# Side chains at the interface of a minibinder and a Nocardia NUDIX protein

The target is a NUDIX domain-containing protein from Nocardia.

Target sequence: MATTAEGSNIIIHNSQDQILLFLRDEKPEIPCPGMWALLGGYREPGESPQQCVIREIKEEIGVVLDPETVTHHCTRERHWGLLEHTFKTRLDLDINTITLTEGQRLGWFSEADIASTTLGFEENEMLAEYFEQNRRQ

Starting binder sequence: MSKPERIAQQLKEELPKVSLEEAENALEVIRAKENWQKAFELIAEKPIDGAIKSVLFSIFDNPGSVEGYIEVVKEVIEELKRRQ

Computed backbone of the complex, before any changes:
């Protein structure tokens, strides 16, 4: 039985070396209002962390990710009581054709864009590490 | 099933499995919806099962009214009290 909340998000990395982020609504009653963040959500009973993120992406942007291409990047125990699983995948998407079901809009961010933007949920350092690891491959 | 309906169903299915204290703590968190920082402090400080915490985080990541969730939780709390 899990005693810690769990959630999953995902690094969708395109062929232009950019990461997909979404701009959160400006509503003050949600966390990180008006900030850019990774797409994801919280685990439902009976799901693996990977199933969770695949479900959330389908719900939020209508894209069905191929489970064989979705691999684990890291898991972090967040200071707000969440065990957060971050996945990664390589995928080109035309975001101009996507209807985002929650949040203001999608955007592609380069490593430099991320370095100059304070992201929600303290994601900057983790994404910087992701780009560093990706360069070594 | 819509996401609010799934959240309500998850509360109905999971809360009866926890103690009365945990269910009452969950209610307190939901009532703090408009102050997510306070809600997150409550989640960190109070005993609440991890599956319930995941549902609570879903509630706070989505805009909208929590009145339906409060009604479900109150019904479960009354059921748990009857078992006492």
């Amino acid at each position: 039985m899990a005693t810690t909340a769990e959630g999953s998000n995902i690094i969708i990395h395109n062929s232009q070396d950019q990461i997909l982020l979404f701009l959160r609504d400006e509503k003050p009653e949600i966390p990180c209002p008006g900030m850019w963040a990774l797409l994801g959500g919280y685990r439902e009973p009976g799901e693996s962390p990977q199933q969770c993120v695949i479900r959330e992406i389908k719900e939020e942007i209508g894209v069905v990710l191929d489970p064989e291409t979705v691999t684990h990047h890291c898991t972090r125990e967040r200071h707000w009581g969440l065990l957060e699983h971050t996945f990664k995948t390589r995928l080109d998407l035309d975001i101009n054709t996507i209807t985002l079901t929650e949040g203001q809009r999608l955007g592609w961010f380069s490593e430099a864009d991320i370095a100059s933007t304070t992201l929600g949920f303290e994601e900057n350092e983790m994404l910087a590490e992701y780009f560093e690891q990706n360069r070594r491959q | 099933m819509s996401k609010p309906e799934r959240i309500a169903q998850q509360l109905k299915e999971e809360l009866p499995k926890v103690s009365l204290e945990e269910a009452e703590n969950a209610l307190e968190v939901i009532r703090a919806k408009e102050n997510w920082q306070k809600a997150f402090e409550l989640i960190a400080e109070k005993p609440i099962d991890g599956a319930i915490k995941s549902v609570l985080f879903s509630i706070f990541d989505n805009p909208g009214s929590v009145e339906g969730y409060i009604e479900v939780v109150k019904e479960v709390i009354e059921e748990l009290k009857r078992r006492q």

All structures and binding effects here are computed, not measured, and may be mistaken.

## Helix 4 and the loops

What does D61->W do in the binder's helix 4?

It is predicted to impair binding relative to the starting design, the first baseline. D61 forms a salt bridge with target R24 and rests against target Y42, whereas the mutant cannot be placed reliably on the target. Lost charge and added bulk could both contribute.

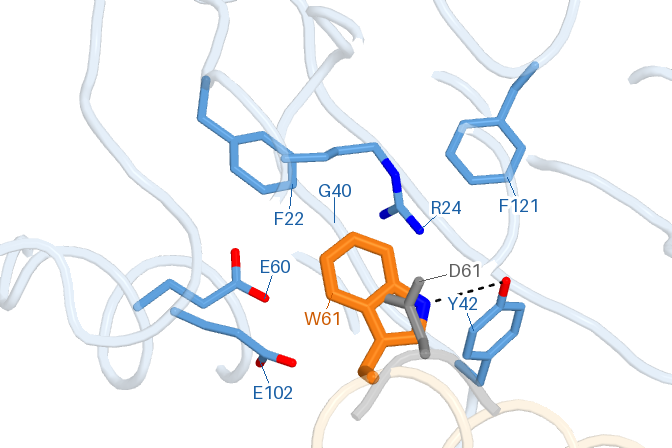
D61->W, with the old side chain gray, the new one orange, and target residues including R24, Y42 and F121 blue. The close-ups each come from a single predicted structure, whose polar contacts are dashed; the text counts only contacts that most of the models share.

Does E34->D, in a binder loop, make a difference?

Predicted binding is about the same. Either acid only grazes target E29, so shortening the side chain alters little.

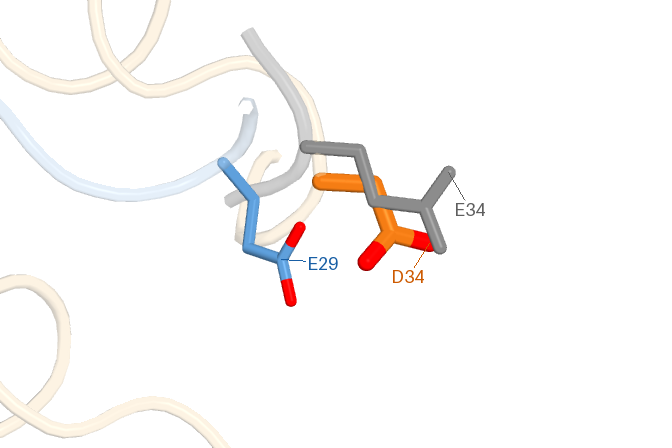
E34->D beside target E29.

How does S54->D in helix 4 fare?

The calculation disfavors it. Serine makes a hydrogen bond to the backbone of target E6, and the mutant has no dependable bound structure. A charged aspartate, normally unable to donate a hydrogen bond, may be a poor substitute for the small hydroxyl.

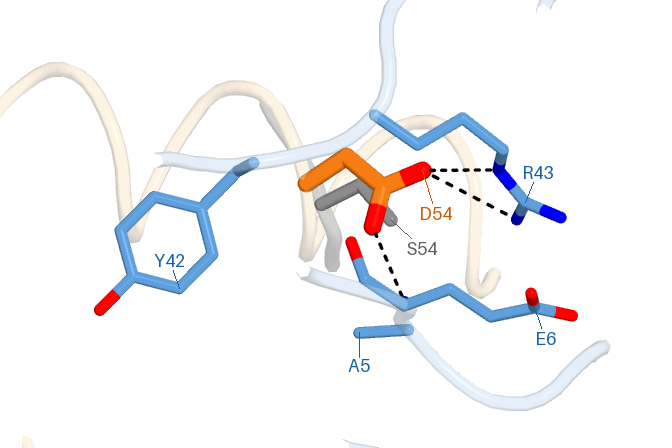
S54->D with target A5, E6, Y42 and R43.

What if the loop takes a histidine, as in E34->H?

No real change in binding is predicted. Histidine, like glutamate, hardly reaches target E29. Elsewhere, binder F57 gains contact with target L82, while binder P63 leaves target K27.

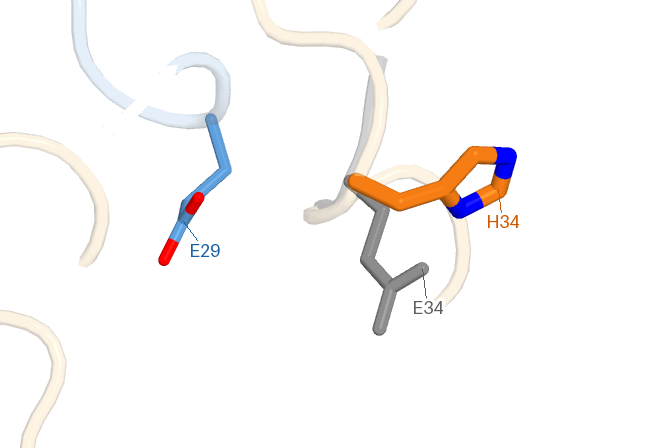
E34->H beside target E29.

What comes of N62->R, in the loop after helix 4?

Predicted binding is much stronger, and this mutant becomes the baseline. Asparagine only brushes target I30 and E102, but arginine lies against E102 and forms a salt bridge with it. Its length and positive charge probably suit this acidic spot. The gain comes even though binder K3 now sits near the like-charged target R55.

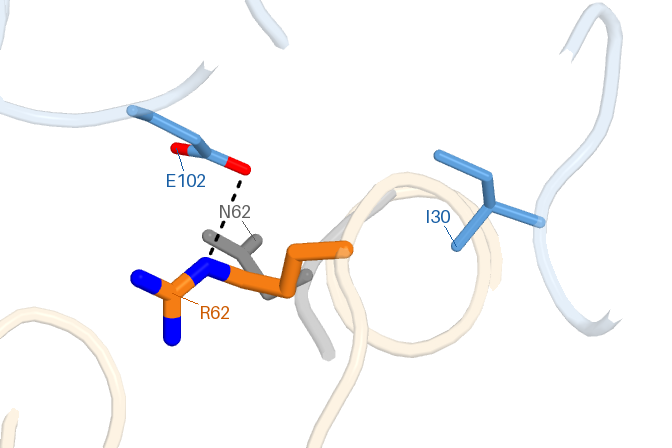
N62->R with target I30 and E102.

## Helices 1 and 3

How does helix 1 respond to Q10->L?

The mutation is predicted to improve binding and joins N62->R in the baseline. Glutamine touches target E44 and hydrogen-bonds to it; leucine gives up that bond but fits against both E44 and target P45. The proline ring and the carbon stem of glutamate plausibly suit a nonpolar partner. Binder R6 also loses a salt bridge to target E59 and a close approach to the positive target R55.

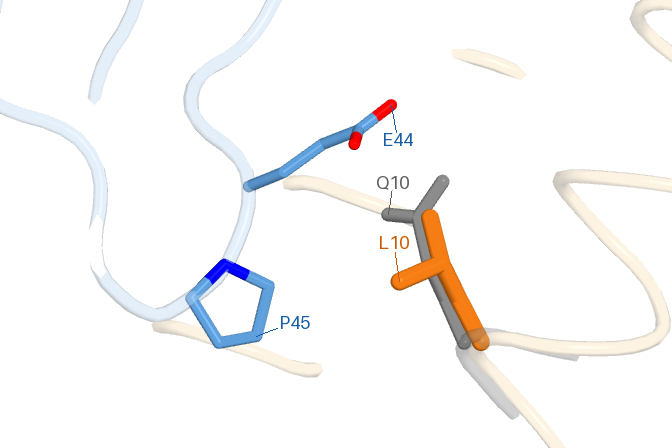
Q10->L with target E44 and P45.

What is the effect of W36->R in helix 3?

The calculation has no clear preference, so W36 stays. Tryptophan covers target E29, I30 and P31 and hydrogen-bonds to the I30 backbone. Arginine keeps only the packing against I30 and P31, which suggests that another long side chain can do much of the job.

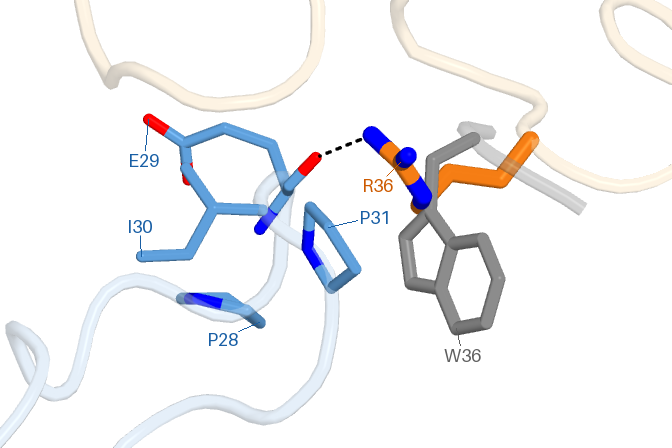
W36->R with target P28, E29, I30 and P31.

## The end of helix 4 and its adjoining loop

What happens when D61->L puts an aliphatic side chain in helix 4?

Predicted binding is weaker. Leucine contacts target Y42 and F121, and its backbone hydrogen-bonds to target R24, but the salt bridge to R24 is gone. The added nonpolar contact apparently does not repay that loss.

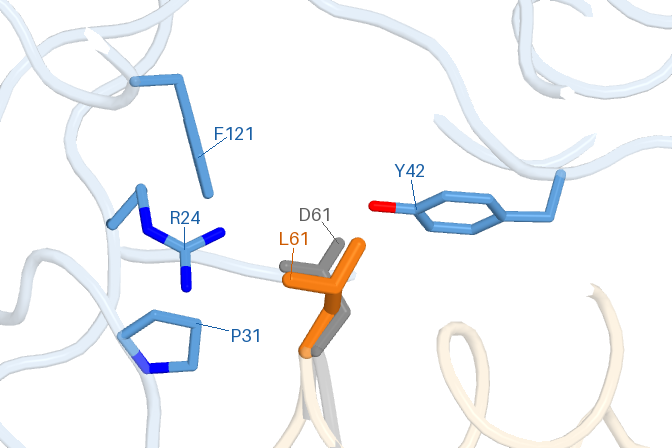
D61->L with target R24, P31, Y42 and F121.

And R62->G, in the loop next door?

This is predicted to weaken binding greatly. Glycine has no side chain to pack or pair with target E102 and is left almost out of contact. Other contacts shift too: the salt bridge to target E59 passes from binder K3 to R6, and binder P63 leaves target K27. The result supports the value of a long, positive residue at position 62, though extra loop flexibility may also matter.

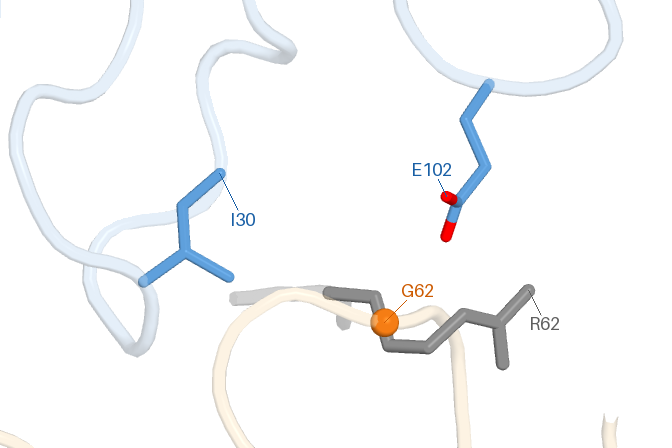
R62->G with target I30 and E102.

## The rim of the interface

Does shortening a helix 1 side chain with E14->D matter?

Yes, it is predicted to impair binding. Both acids lie against target P45, so the contacts do not explain the difference.

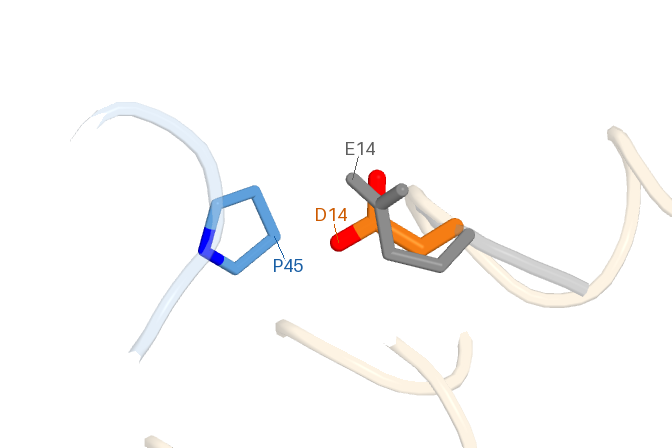
E14->D beside target P45.

How does the loop mutation E34->F compare with the baseline?

It is strongly disfavored by the calculation. Phenylalanine presses against target E29, which glutamate only skims; binder R6 gains packing against target E44, and binder P63 loses target K27. Since aspartate and histidine are tolerated in the starting design, a large, wholly nonpolar ring may be ill suited beside this acid, but the contacts do not settle the cause.

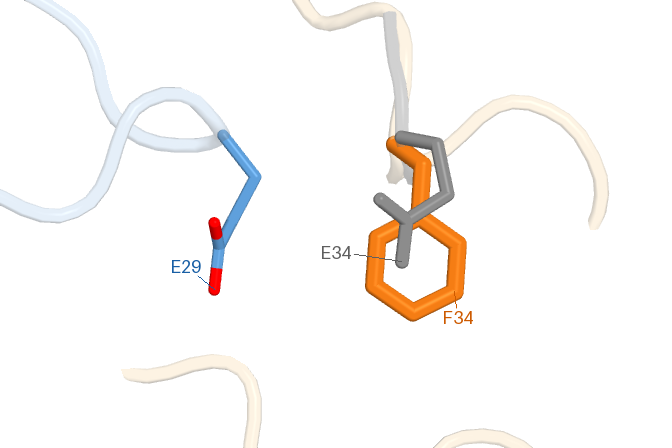
E34->F beside target E29.

What follows from F60->V in helix 4?

Binding is predicted to strengthen, and the baseline becomes Q10->L/F60->V/N62->R. Neither side chain makes more than glancing contact with target E29, I30 and P31. However, neighboring binder D61 gains a hydrogen bond to target Y42 and another, through its own backbone, to target R24. The benefit may therefore be indirect, with the smaller residue letting this end of the helix settle.

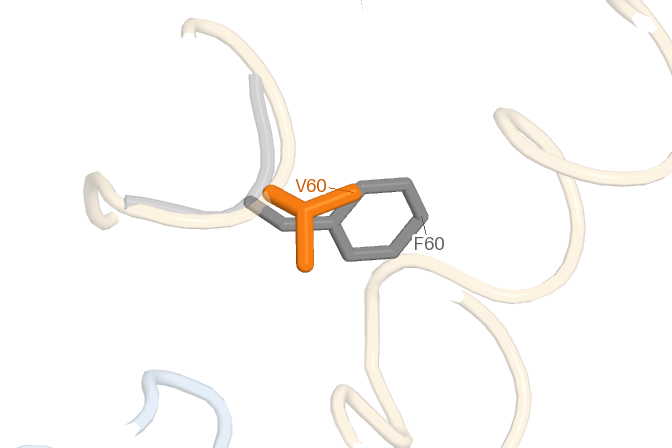
F60->V, with no target residue near enough to be drawn.

What does K33->G do in helix 2?

Predicted binding is weaker. Lysine sits at the fringe of target E29 and I30, and glycine remains marginally near E29 alone. Binder D61 also loses its new hydrogen bonds to target R24 and Y42. Glycine may loosen the helix, or the lysine's charge may help near E29 without close contact.

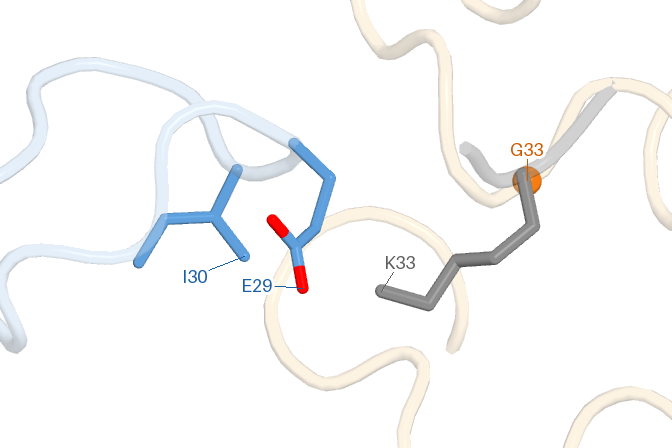
K33->G with target E29 and I30.

## Along helix 4 and its flanking loops

What if R62->K exchanges one positive loop residue for another?

Predicted binding is essentially unchanged, and the baseline keeps arginine. Lysine still lies against target E102, though without the salt bridge. Elsewhere, binder W36 gains a backbone hydrogen bond with target E29 and binder R6 pairs with target E59, while binder D61 loses its hydrogen bond to target Y42. Length and positive charge may count for more here than one exact pairing.

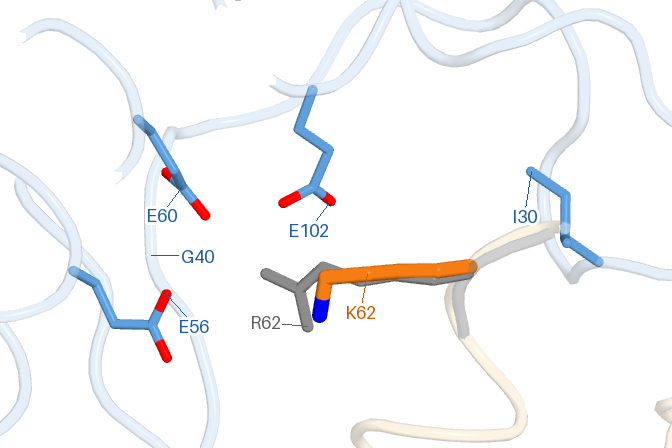
R62->K with target I30, E56, E60 and E102.

How is D61->F received in helix 4?

It is disfavored by the calculation. Phenylalanine touches target P31, Y42 and F121 and keeps the backbone hydrogen bond to target R24, but loses the salt bridge to R24 and the hydrogen bond to Y42. Binder L10 also parts from target P45. With tryptophan and leucine disfavored too, this site seems to need aspartate's polar chemistry despite its aromatic surroundings.

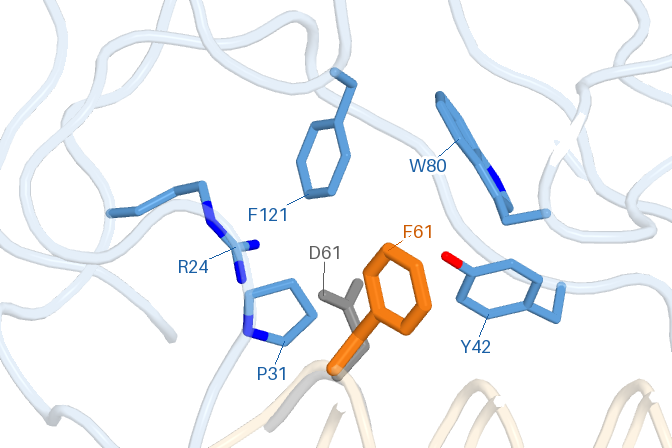
D61->F with target R24, P31, Y42, W80 and F121.

Does A51->Q, early in helix 4, change anything?

Binding is predicted to stay much the same, and the mutation is not kept. Alanine scarcely meets target A2, whereas glutamine reaches target P45, a contact that seems to add little.

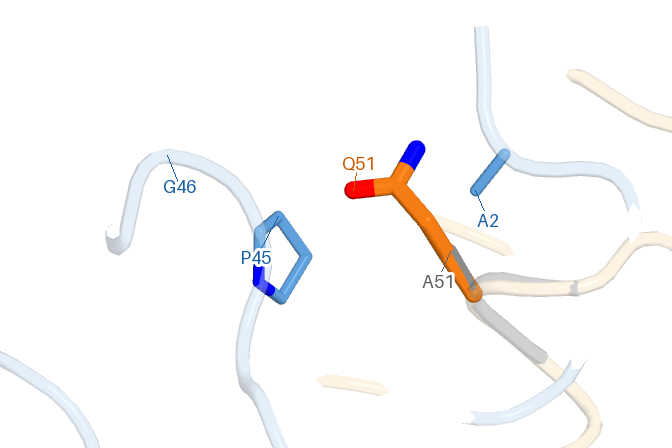
A51->Q with target A2, P45 and G46.

What about D49->P, in the loop before helix 4?

The calculation is indifferent, so D49 remains. Aspartate lies just within reach of target A2, and proline rests against target M1. Chain ends are often mobile, which may limit the value of touching one.

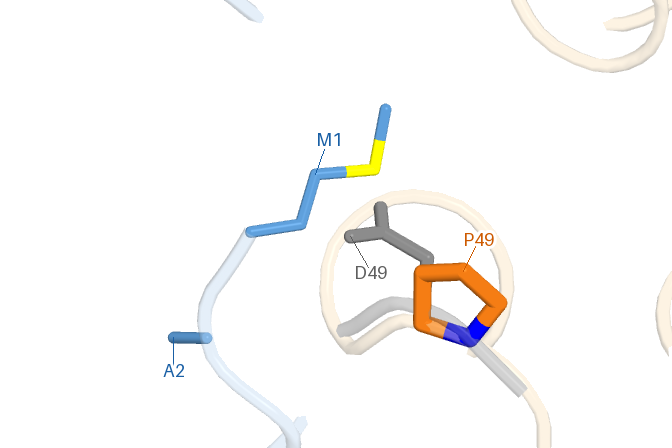
D49->P with target M1 and A2.

What does F57->D do in the middle of helix 4?

It is predicted to impair binding severely. Phenylalanine nestles against target A5, Y42 and W80, whereas aspartate retains only Y42, and binder F40 loses W80 as well. A short, charged side chain probably leaves this largely nonpolar patch poorly covered and is costly to shield from water.

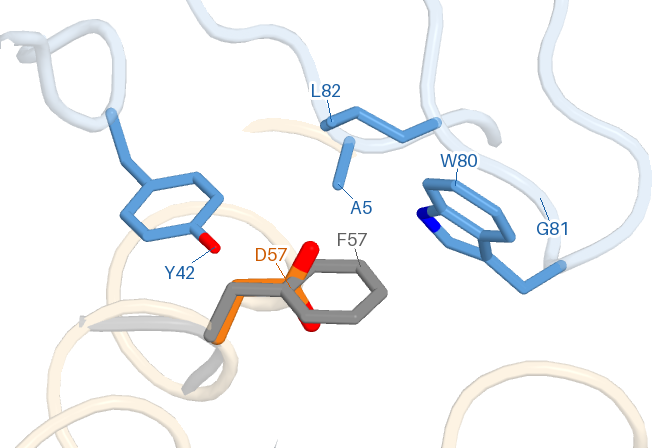
F57->D with target A5, Y42, W80, G81 and L82.

## The whole interface

The best design overall is Q10->L/F60->V/N62->R. Its predicted binding is far stronger than that of the starting design, and its interface is modelled with confidence.

Final binder sequence: MSKPERIAQLLKEELPKVSLEEAENALEVIRAKENWQKAFELIAEKPIDGAIKSVLFSIVDRPGSVEGYIEVVKEVIEELKRRQ

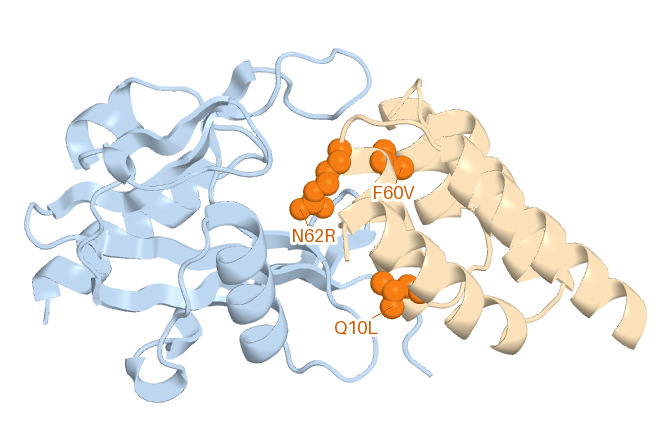
The final complex, with the target pale blue, the binder pale orange and the side chains changed by Q10->L/F60->V/N62->R as orange spheres.

The predictions favor a binder anchored by helix 4 and the loop after it. That means an aromatic ring at position 57 against target A5, Y42 and W80, aspartate at 61 for target R24 and Y42, and arginine or lysine at 62 beside target E102. Serine at 54 suits the backbone of target E6, and valine is preferred to phenylalanine at 60. In helix 1, the calculation favors leucine at 10 against target E44 and P45, and glutamate over aspartate at 14. Tryptophan or arginine at 36 can cover target I30 and P31.

The predictions argue against aspartate at binder positions 54 or 57, large nonpolar residues at 61, glycine at 33 or 62, and phenylalanine at 34. Extra contact alone earns little, as positions 49 and 51 show; the calculation tends to favor side chains whose charge and size match the part of the target they face.